Biochemist: The target is the abscisic acid receptor PYL12: MKGSKELQRHPKTEAMKNQYHTSQLSSNQCGSSLVQTIDAPLPLVWSIIRRFDNPQAYKLFVKSCKLRSGNGGIGSVREVMVVSGLPAATSTERLDELDDECHVMMISIIGGDHRLVNYRSTTTLHEISEEGMNGGKTEVVESYVVDVPAGNSKEDTCCFANMIIGCNLRSLARITEKMAKFHL

The starting nanobody is: EVQLVESGGGLVQPGGSLRLSCAASGFTLSSSDNSWVRQAPGKGLEWIGEIYIFGLIIYNPSLKSLVTISRDNSKNTLYLQMNSLRAEDTATYYCTADKEDDSGYRDEDDYWGQGTTVTVSS

Predicted starting complex, target first:
């Protein structure tokens, strides 16, 4: 590979990943972590992800979103309408944590007509720099924990969640990479 | 030869609507991802959105409420519907299509049309 440079990760990054993405699952829960590398600056990526009132900016399965309470800050609740074709129509979600300095966002799903019971997610962003050649890249880590009631499959629950998160993170990557390509 | 030709631009009053077209020849639009991009006078390029080969559409979040992208595969034509136009939407609008082979070349990786100019003015 011509001109390839080794990516550098900040030691604080590993501590944050251990703090936010190491889950202890009870026997009636499942969870996973997904990682997406994005060829766009962290501030741009964060500017999209942090908008609790506008998940449809990058989330493919959101038809519309309205704040039910709050102003978009911690404690706010959003009502999400889901696109046709999924086994769900609505989701009620609460913003549990939003840290603009450390780029941490935590969300709980607290209601809706879907199979995700007590779903909680944590998203963190981390800057990745290639030594001397490229501008900053962003690593997005999203992990979750969800309950699996008796009679439900852990494998099916996590497969569904991983598919949704994966699609949304790839969409985020494409959108922000396109925005960054033109240096707006 | 490969060609993208935009049309449908012109003068429109604020609050008006326009539908832009991008007719492709020499290749099949649906065999690649297709995008709309605009450039306001004296400004840089702004990505509007993209339709993937499977029909999935993504938008620049700041423009999503103002525009709708569609593609008519039988006419090999990409469309951009714009509504509630404002003076700040004055720009030259371009369509693009990814080349079939992503060999890593940057500005040469996409096909571009010549652009169609939209002017929003009273």
């Amino acid at each position: 590979m011509k001109g390839s440079k080794e990516l550098q990760r900040h030691p604080k990054t590993e501590a944050m990943k251990n703090q936010y993405h190491t889950s202890q699952l009870s026997s009636n829960q499942c969870g996973s972590s997904l990682v997406q590398t994005i060829d766009a600056p962290l501030p741009l990526v964060w500017s999209i992800i942090r908008r609790f009132d506008n998940p449809q900016a990058y989330k493919l399965f959101v038809k519309s979103c309205k704040l039910r309470s709050g102003n978009g800050g911690i404690g706010s609740v959003r009502e999400v309408m889901v696109v046709s074709g999924l086994p769900a129509a609505t989701s009620t979600e609460r913003l549990d944590e939003l840290d603009d300095e450390c780029h941490v966002m935590m969300i709980s799903i607290i209601g809706g007509d879907h199979r995700l019971v007590n779903y909680r997610s944590t998203t963190t962003l981390h800057e990745i720099s290639e030594e001397g050649m490229n501008g900053g890249k962003t690593e997005v880590v999203e992990s979750y924990v969800v309950d699996v009631p008796a009679g439900n499959s852990k494998e099916d629950t996590c497969c569904f969640a991983n598919m949704i998160i994966g699609c949304n993170l790839r969409s985020l990557a494409r959108i922000t990479e396109k925005m960054a390509k033109f240096h707006l | 030869e490969v060609q993208l030709v935009e049309s449908g631009g012109g003068l429109v009053q604020p609050g008006g609507s326009l539908r832009l077209s991008c007719a492709a020849s020499g290749f099949t639009l649906s065999s690649s991802d297709n995008s709309w991009v605009r450039q306001a006078p004296g400004k840089g390029l702004e990505w509007i959105g993209e339709i993937y080969i499977f029909g999935l559409i993504i938008y620049n979040p700041s423009l999503k409420s103002l525009v709708t992208i569609s593609r008519d595969n039988s006419k090999n034509t990409l469309y951009l519907q714009m509504n509630s136009l404002r003076a700040e939407d004055t720009a030259t609008y371009y369509c693009t299509a990814d080349k079939e082979d992503d060999s890593g070349y940057r500005d040469e990786d996409d096909y571009w049309g010549q652009g169609t100019t939209v002017t929003v003015s009273s």

Structural biologist: All the structures and binding effects here are computed predictions, which only experiments could confirm.

Biochemist: Numbering each chain sequentially, what does the binder mutation I58L do?

Structural biologist: I58, in CDR2, rests against target R174 and I175. With leucine, predicted affinity is much higher, and this variant becomes the parent. L58 touches the same residues, so the contacts don't explain the gain; its different branching may simply fit better.

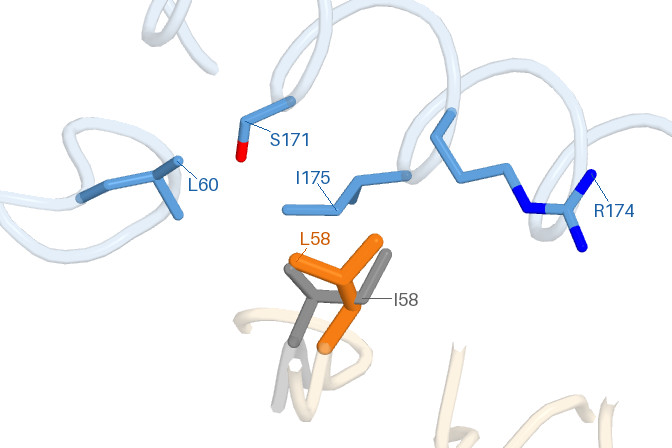
I58L, with the old side chain in gray, the new one in orange, and target L60, S171, R174 and I175 in blue. These views use one predicted model apiece and draw its polar contacts as dashes; the text follows the consensus of the predictions, so the two can differ.

Biochemist: What about D33W with D98E?

Structural biologist: D33, in CDR1, forms a salt bridge with target R174, which D98 in CDR3 only grazes. The pair underperforms badly in silico and is dropped. W33 lies against R174, and E98 forms a salt bridge with it. Tryptophan may be too bulky here, though this variant doesn't separate the two mutations.

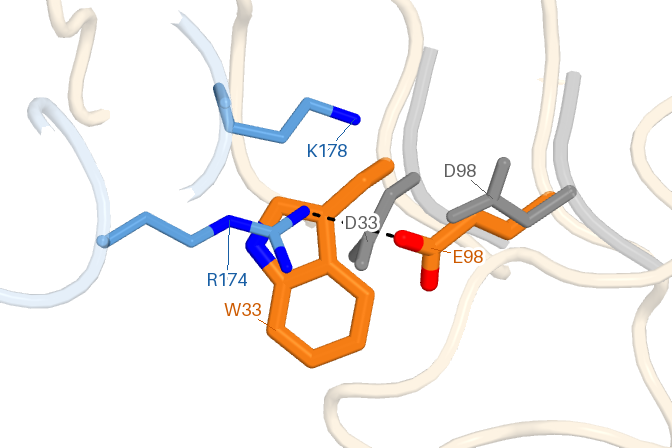
D33W and D98E beside target R174 and K178.

Biochemist: And Y52W?

Structural biologist: Y52, in CDR2, leans on target R174. Predicted affinity is essentially unchanged, so the parent stays. The larger ring reaches target R170 and S171 as well, but binder L56 loses its packing against target L60, which may offset that.

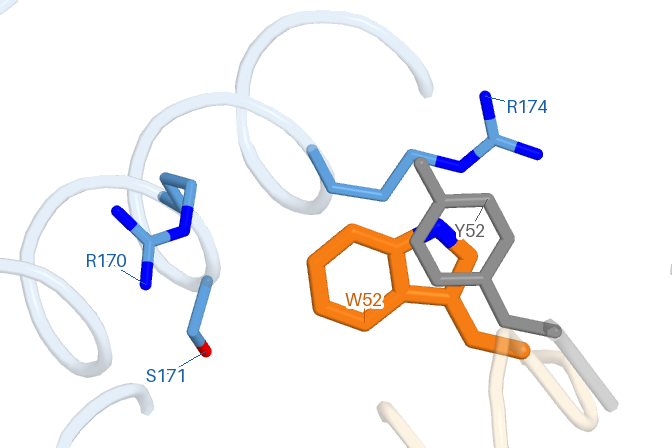
Y52W with target R170, S171 and R174.

Biochemist: How does L58D fare alongside Y105K?

Structural biologist: L58 sits against target R174 and I175. Y105, in CDR3, contacts target R174, K178 and K181, with a hydrogen bond to K178. The variant performs about like the parent in silico and isn't kept. D58 pairs with R174 and still touches I175, while K105 has no stable contact. Binder D33 and E50 lose their bridges to R174, and L56 slips off target L60, so the new salt bridge seems to be only a trade.

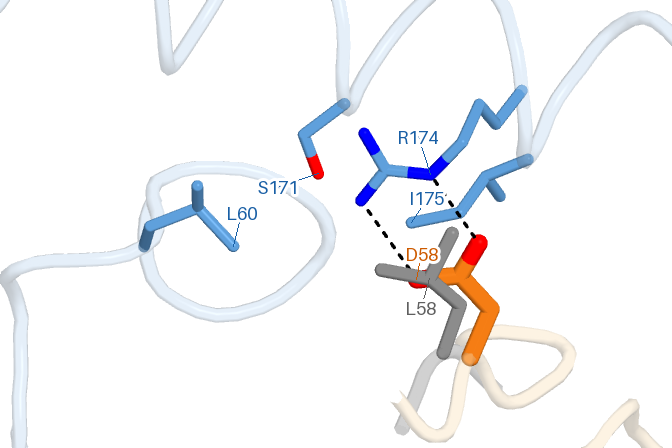
L58D among target L60, S171, R174 and I175.

Biochemist: Suppose the mutations are L58Y, Y105A and D110I.

Structural biologist: L58 and Y105 start with those same contacts, and D110, in CDR3, forms a salt bridge with target K181. By the model, this variant is less likely to bind, so the parent stands. Y58 adds target S171, but A105 loses the tyrosine's contacts, I110 hardly reaches K181, and binder L56 again comes off target L60. The losses may together outweigh the added contact.

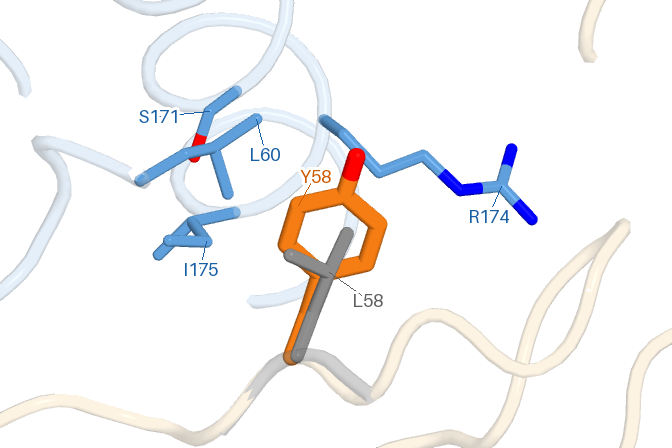
L58Y with target L60, S171, R174 and I175.

Biochemist: What happens with D33G alone?

Structural biologist: That removes the side chain paired with target R174. It is expected to make little difference and isn't carried forward. G33 has no lasting contact, but binder D98 gains a salt bridge with target K178, which may compensate.

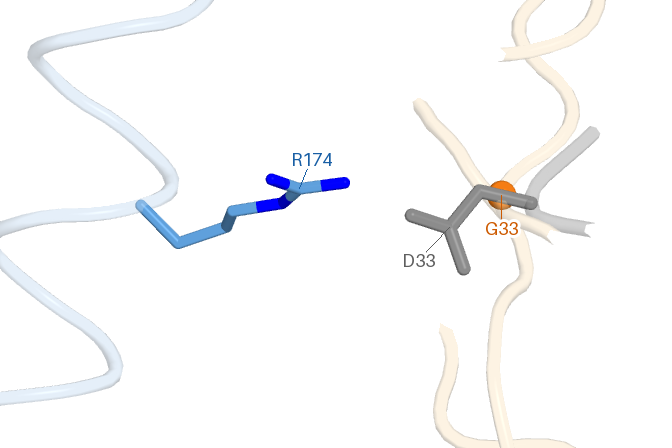
D33G near target R174.

Biochemist: And D33V?

Structural biologist: It replaces the same partner of target R174, and predicted affinity is much lower, so aspartate stays. V33 just brushes R174. Binder Y52 gains a hydrogen bond to that arginine, while D110 loses its bridge to target K181. Since glycine is tolerated, losing the charge is unlikely to be the whole story. A branched or bulky hydrophobic group probably fits poorly here, which would also agree with the tryptophan variant.

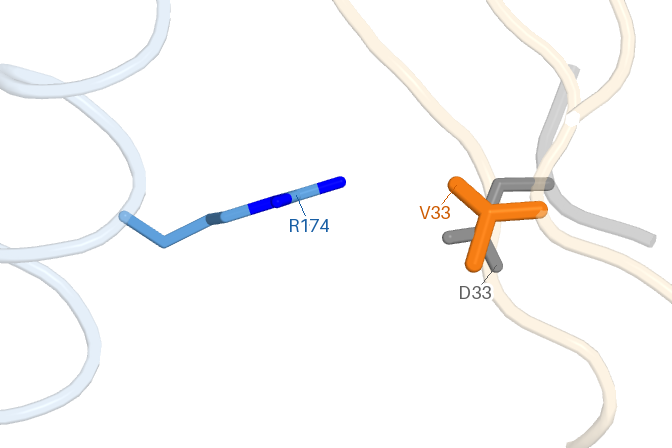
D33V beside target R174.

Biochemist: What does D33E do with D110I?

Structural biologist: These aspartates pair with target R174 and K181, respectively. The combination is expected to hurt and is set aside. E33 keeps the bridge to R174, but I110 only skims K181, and binder L56 loses its packing on target L60. Either the longer acid or the missing bridge could be responsible.

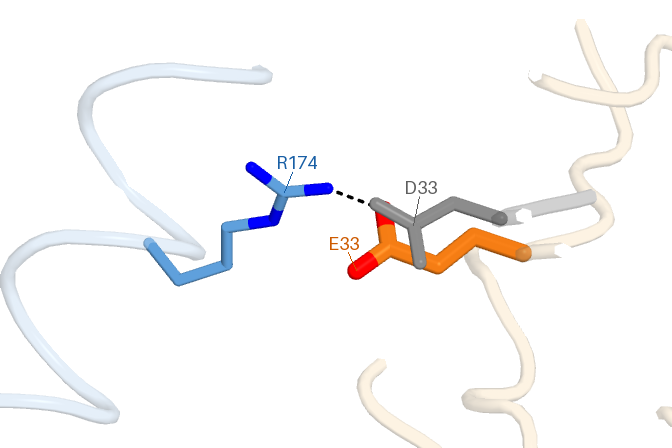
D33E with target R174.

Biochemist: How about F54D and G104A?

Structural biologist: Neither F54 in CDR2 nor G104 in CDR3 touches the target consistently. The variant outperforms the parent in silico and replaces it, keeping L58. D54 grazes target R174, and A104 has no stable contact. Binder D33 and E50 even lose their bridges to R174, and L56 loosens from target L60, so the contacts don't account for the gain. Extra negative charge near a basic helix might help, as might a less flexible CDR3.

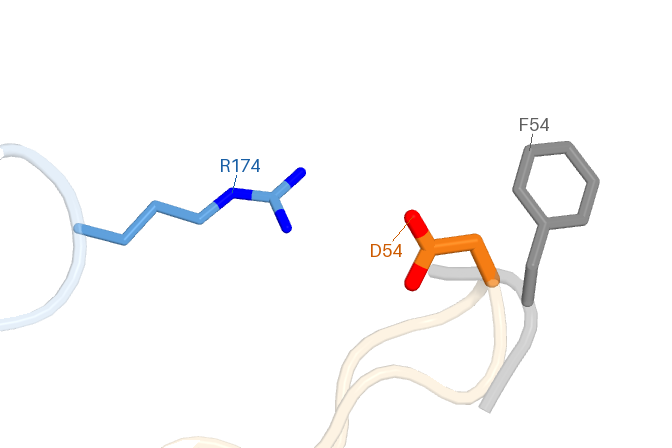
F54D near target R174.

Biochemist: On that parent, what comes of L56F with Y59R?

Structural biologist: Both are in CDR2, where L56 lightly touches target L60 and R174, and Y59 just reaches target I175. The model makes this variant far less likely to bind, and it is discarded. F56 gains no firmer contact, R59 has no steady partner, and binder framework residue P61 loses its packing against target I48 and M179. The pair may disturb that neighbouring hydrophobic patch.

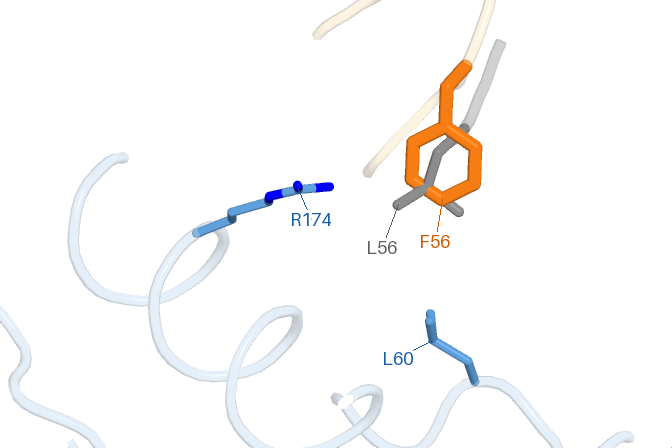
L56F with target L60 and R174.

Biochemist: And E50Q, L56W and Y59L together?

Structural biologist: E50, in CDR2, lies against target K178 and forms a salt bridge with it; L56 and Y59 have the light contacts just described. Predicted affinity is far lower, so the parent remains. The model can't place this nanobody confidently, leaving no new contacts to interpret. Neutralizing E50 could contribute, as could changing binder positions 56 and 59 again.

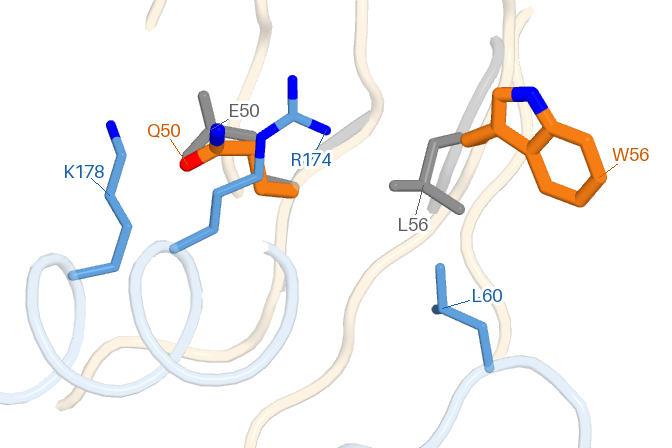
L56W and E50Q laid onto the parent's pose, with target L60, R174 and K178.

Biochemist: What does Y105A do by itself?

Structural biologist: In this parent, Y105 no longer has a stable hold on the target. The mutation is neutral in silico and isn't kept. Alanine makes no steady contact either, suggesting that the ring is dispensable in this background.

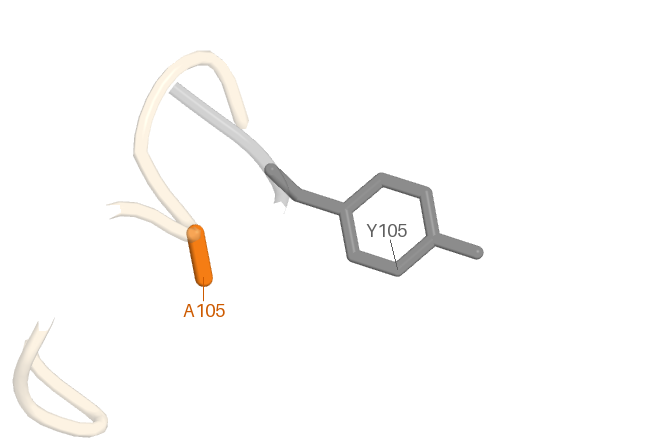
Y105A, with no target residue close enough to be drawn.

Biochemist: What about E50Y, Y52E and L56S?

Structural biologist: E50 pairs with target K178, Y52 rests on target R174, and L56 skims target L60 and R174. This set is expected to hurt greatly and is dropped. The nanobody shifts on the target. Y50 touches K178 without a salt bridge, and S56 loses contact. New bridges form from binder E52 to R174 and from binder D98 to target K181, apparently without making up the difference. Both variants that remove E50 fare poorly, hinting that its charge matters, but both also change L56.

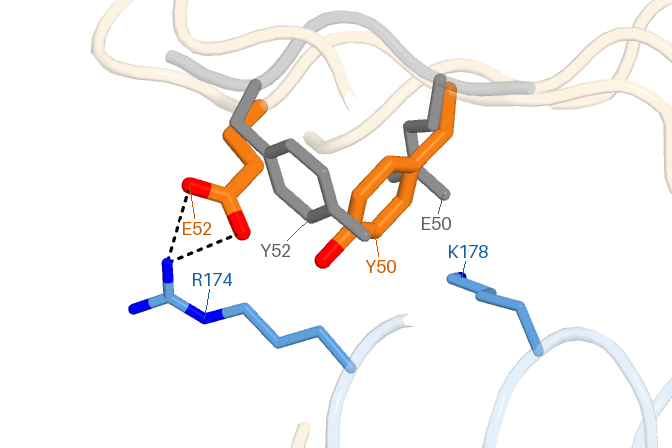
Y52E and E50Y beside target R174 and K178.

Biochemist: How does the combination of Y52L, D98E and Y105D do?

Structural biologist: In the parent, Y52 leans on target R174, D98 pairs with target K178, and Y105 has no regular partner. Predicted affinity is higher, making this the new parent. L52 only brushes R174 and D105 makes no stable contact, but E98 bridges both R174 and K178. Binder D33 and E50 also regain their bridges to R174. Glutamate's longer reach and the smaller residue at 52 may let the acids gather around the arginine. D98E can't take sole credit, though: it is never isolated, and it was also in the poor D33W variant.

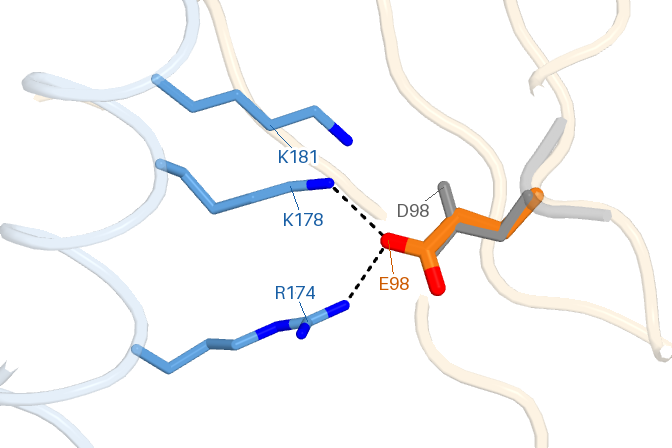
D98E with target R174, K178 and K181.

Biochemist: And E100Q with D110I?

Structural biologist: E100, in CDR3, has no consistent target contact, while D110 pairs with target K181. By the model, the variant is about as likely to bind as the parent, which stays. Q100 remains unengaged and I110 scarcely touches K181, but binder E98 picks up a bridge to that lysine. This may cover a loss that went unreplaced in the earlier D110I variants.

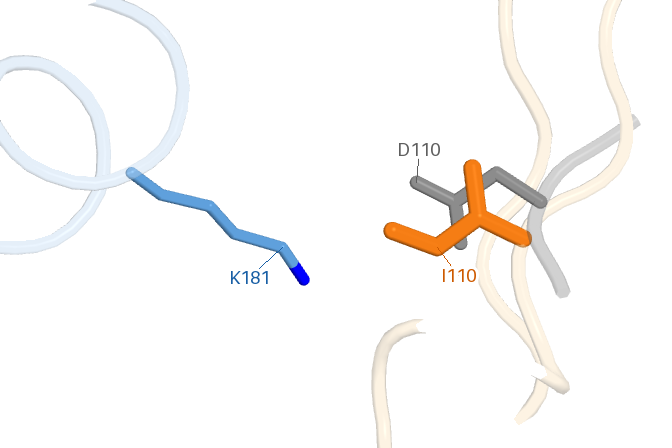
D110I beside target K181.

Biochemist: Which design comes out best overall?

Structural biologist: The one carrying Y52L, F54D, I58L, D98E, G104A and Y105D. Its predicted affinity is much higher than the starting nanobody's, and its interface is modelled with confidence.

Its sequence is: EVQLVESGGGLVQPGGSLRLSCAASGFTLSSSDNSWVRQAPGKGLEWIGEILIDGLILYNPSLKSLVTISRDNSKNTLYLQMNSLRAEDTATYYCTAEKEDDSADRDEDDYWGQGTTVTVSS

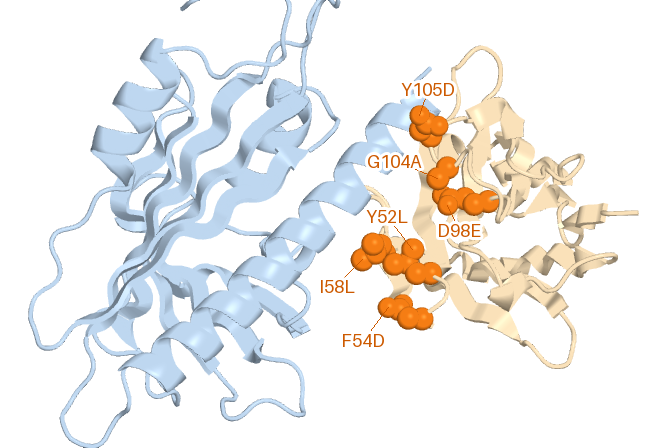
The final complex, with the target in pale blue, the binder in pale orange, and side chains that differ from the start as orange spheres.

Biochemist: So what does PYL12 want from a binder?

Structural biologist: The predictions favor acidic side chains facing the target's basic helix. Binder E50 and E98 each pair with target R174 and K178, D33 with R174, and D110 with K181. The bridges from 33 and 110 appear expendable when another acid forms a new one.

Beside these, the modelled interface rests on hydrophobic packing. Leucine is favored over isoleucine at binder position 58, against target R174 and I175, and this is the only gain traced to a single mutation. In the binder framework, V37, L45, W47 and W112 surround target F182, with W47 also covering target I175, K178 and M179. Binder P61 meets target I48, A57, I175 and M179, and binder K64 hydrogen-bonds to the backbone of target Q56. No variant changes these framework residues, so their importance is inferred from contacts alone.

The predictions argue against valine, and probably larger hydrophobic residues, at binder position 33. Less certainly, because those mutations come in groups, they favor keeping E50, L56 and Y59. They also suggest that a new salt bridge or a bigger ring is worth little if it displaces the contacts around it.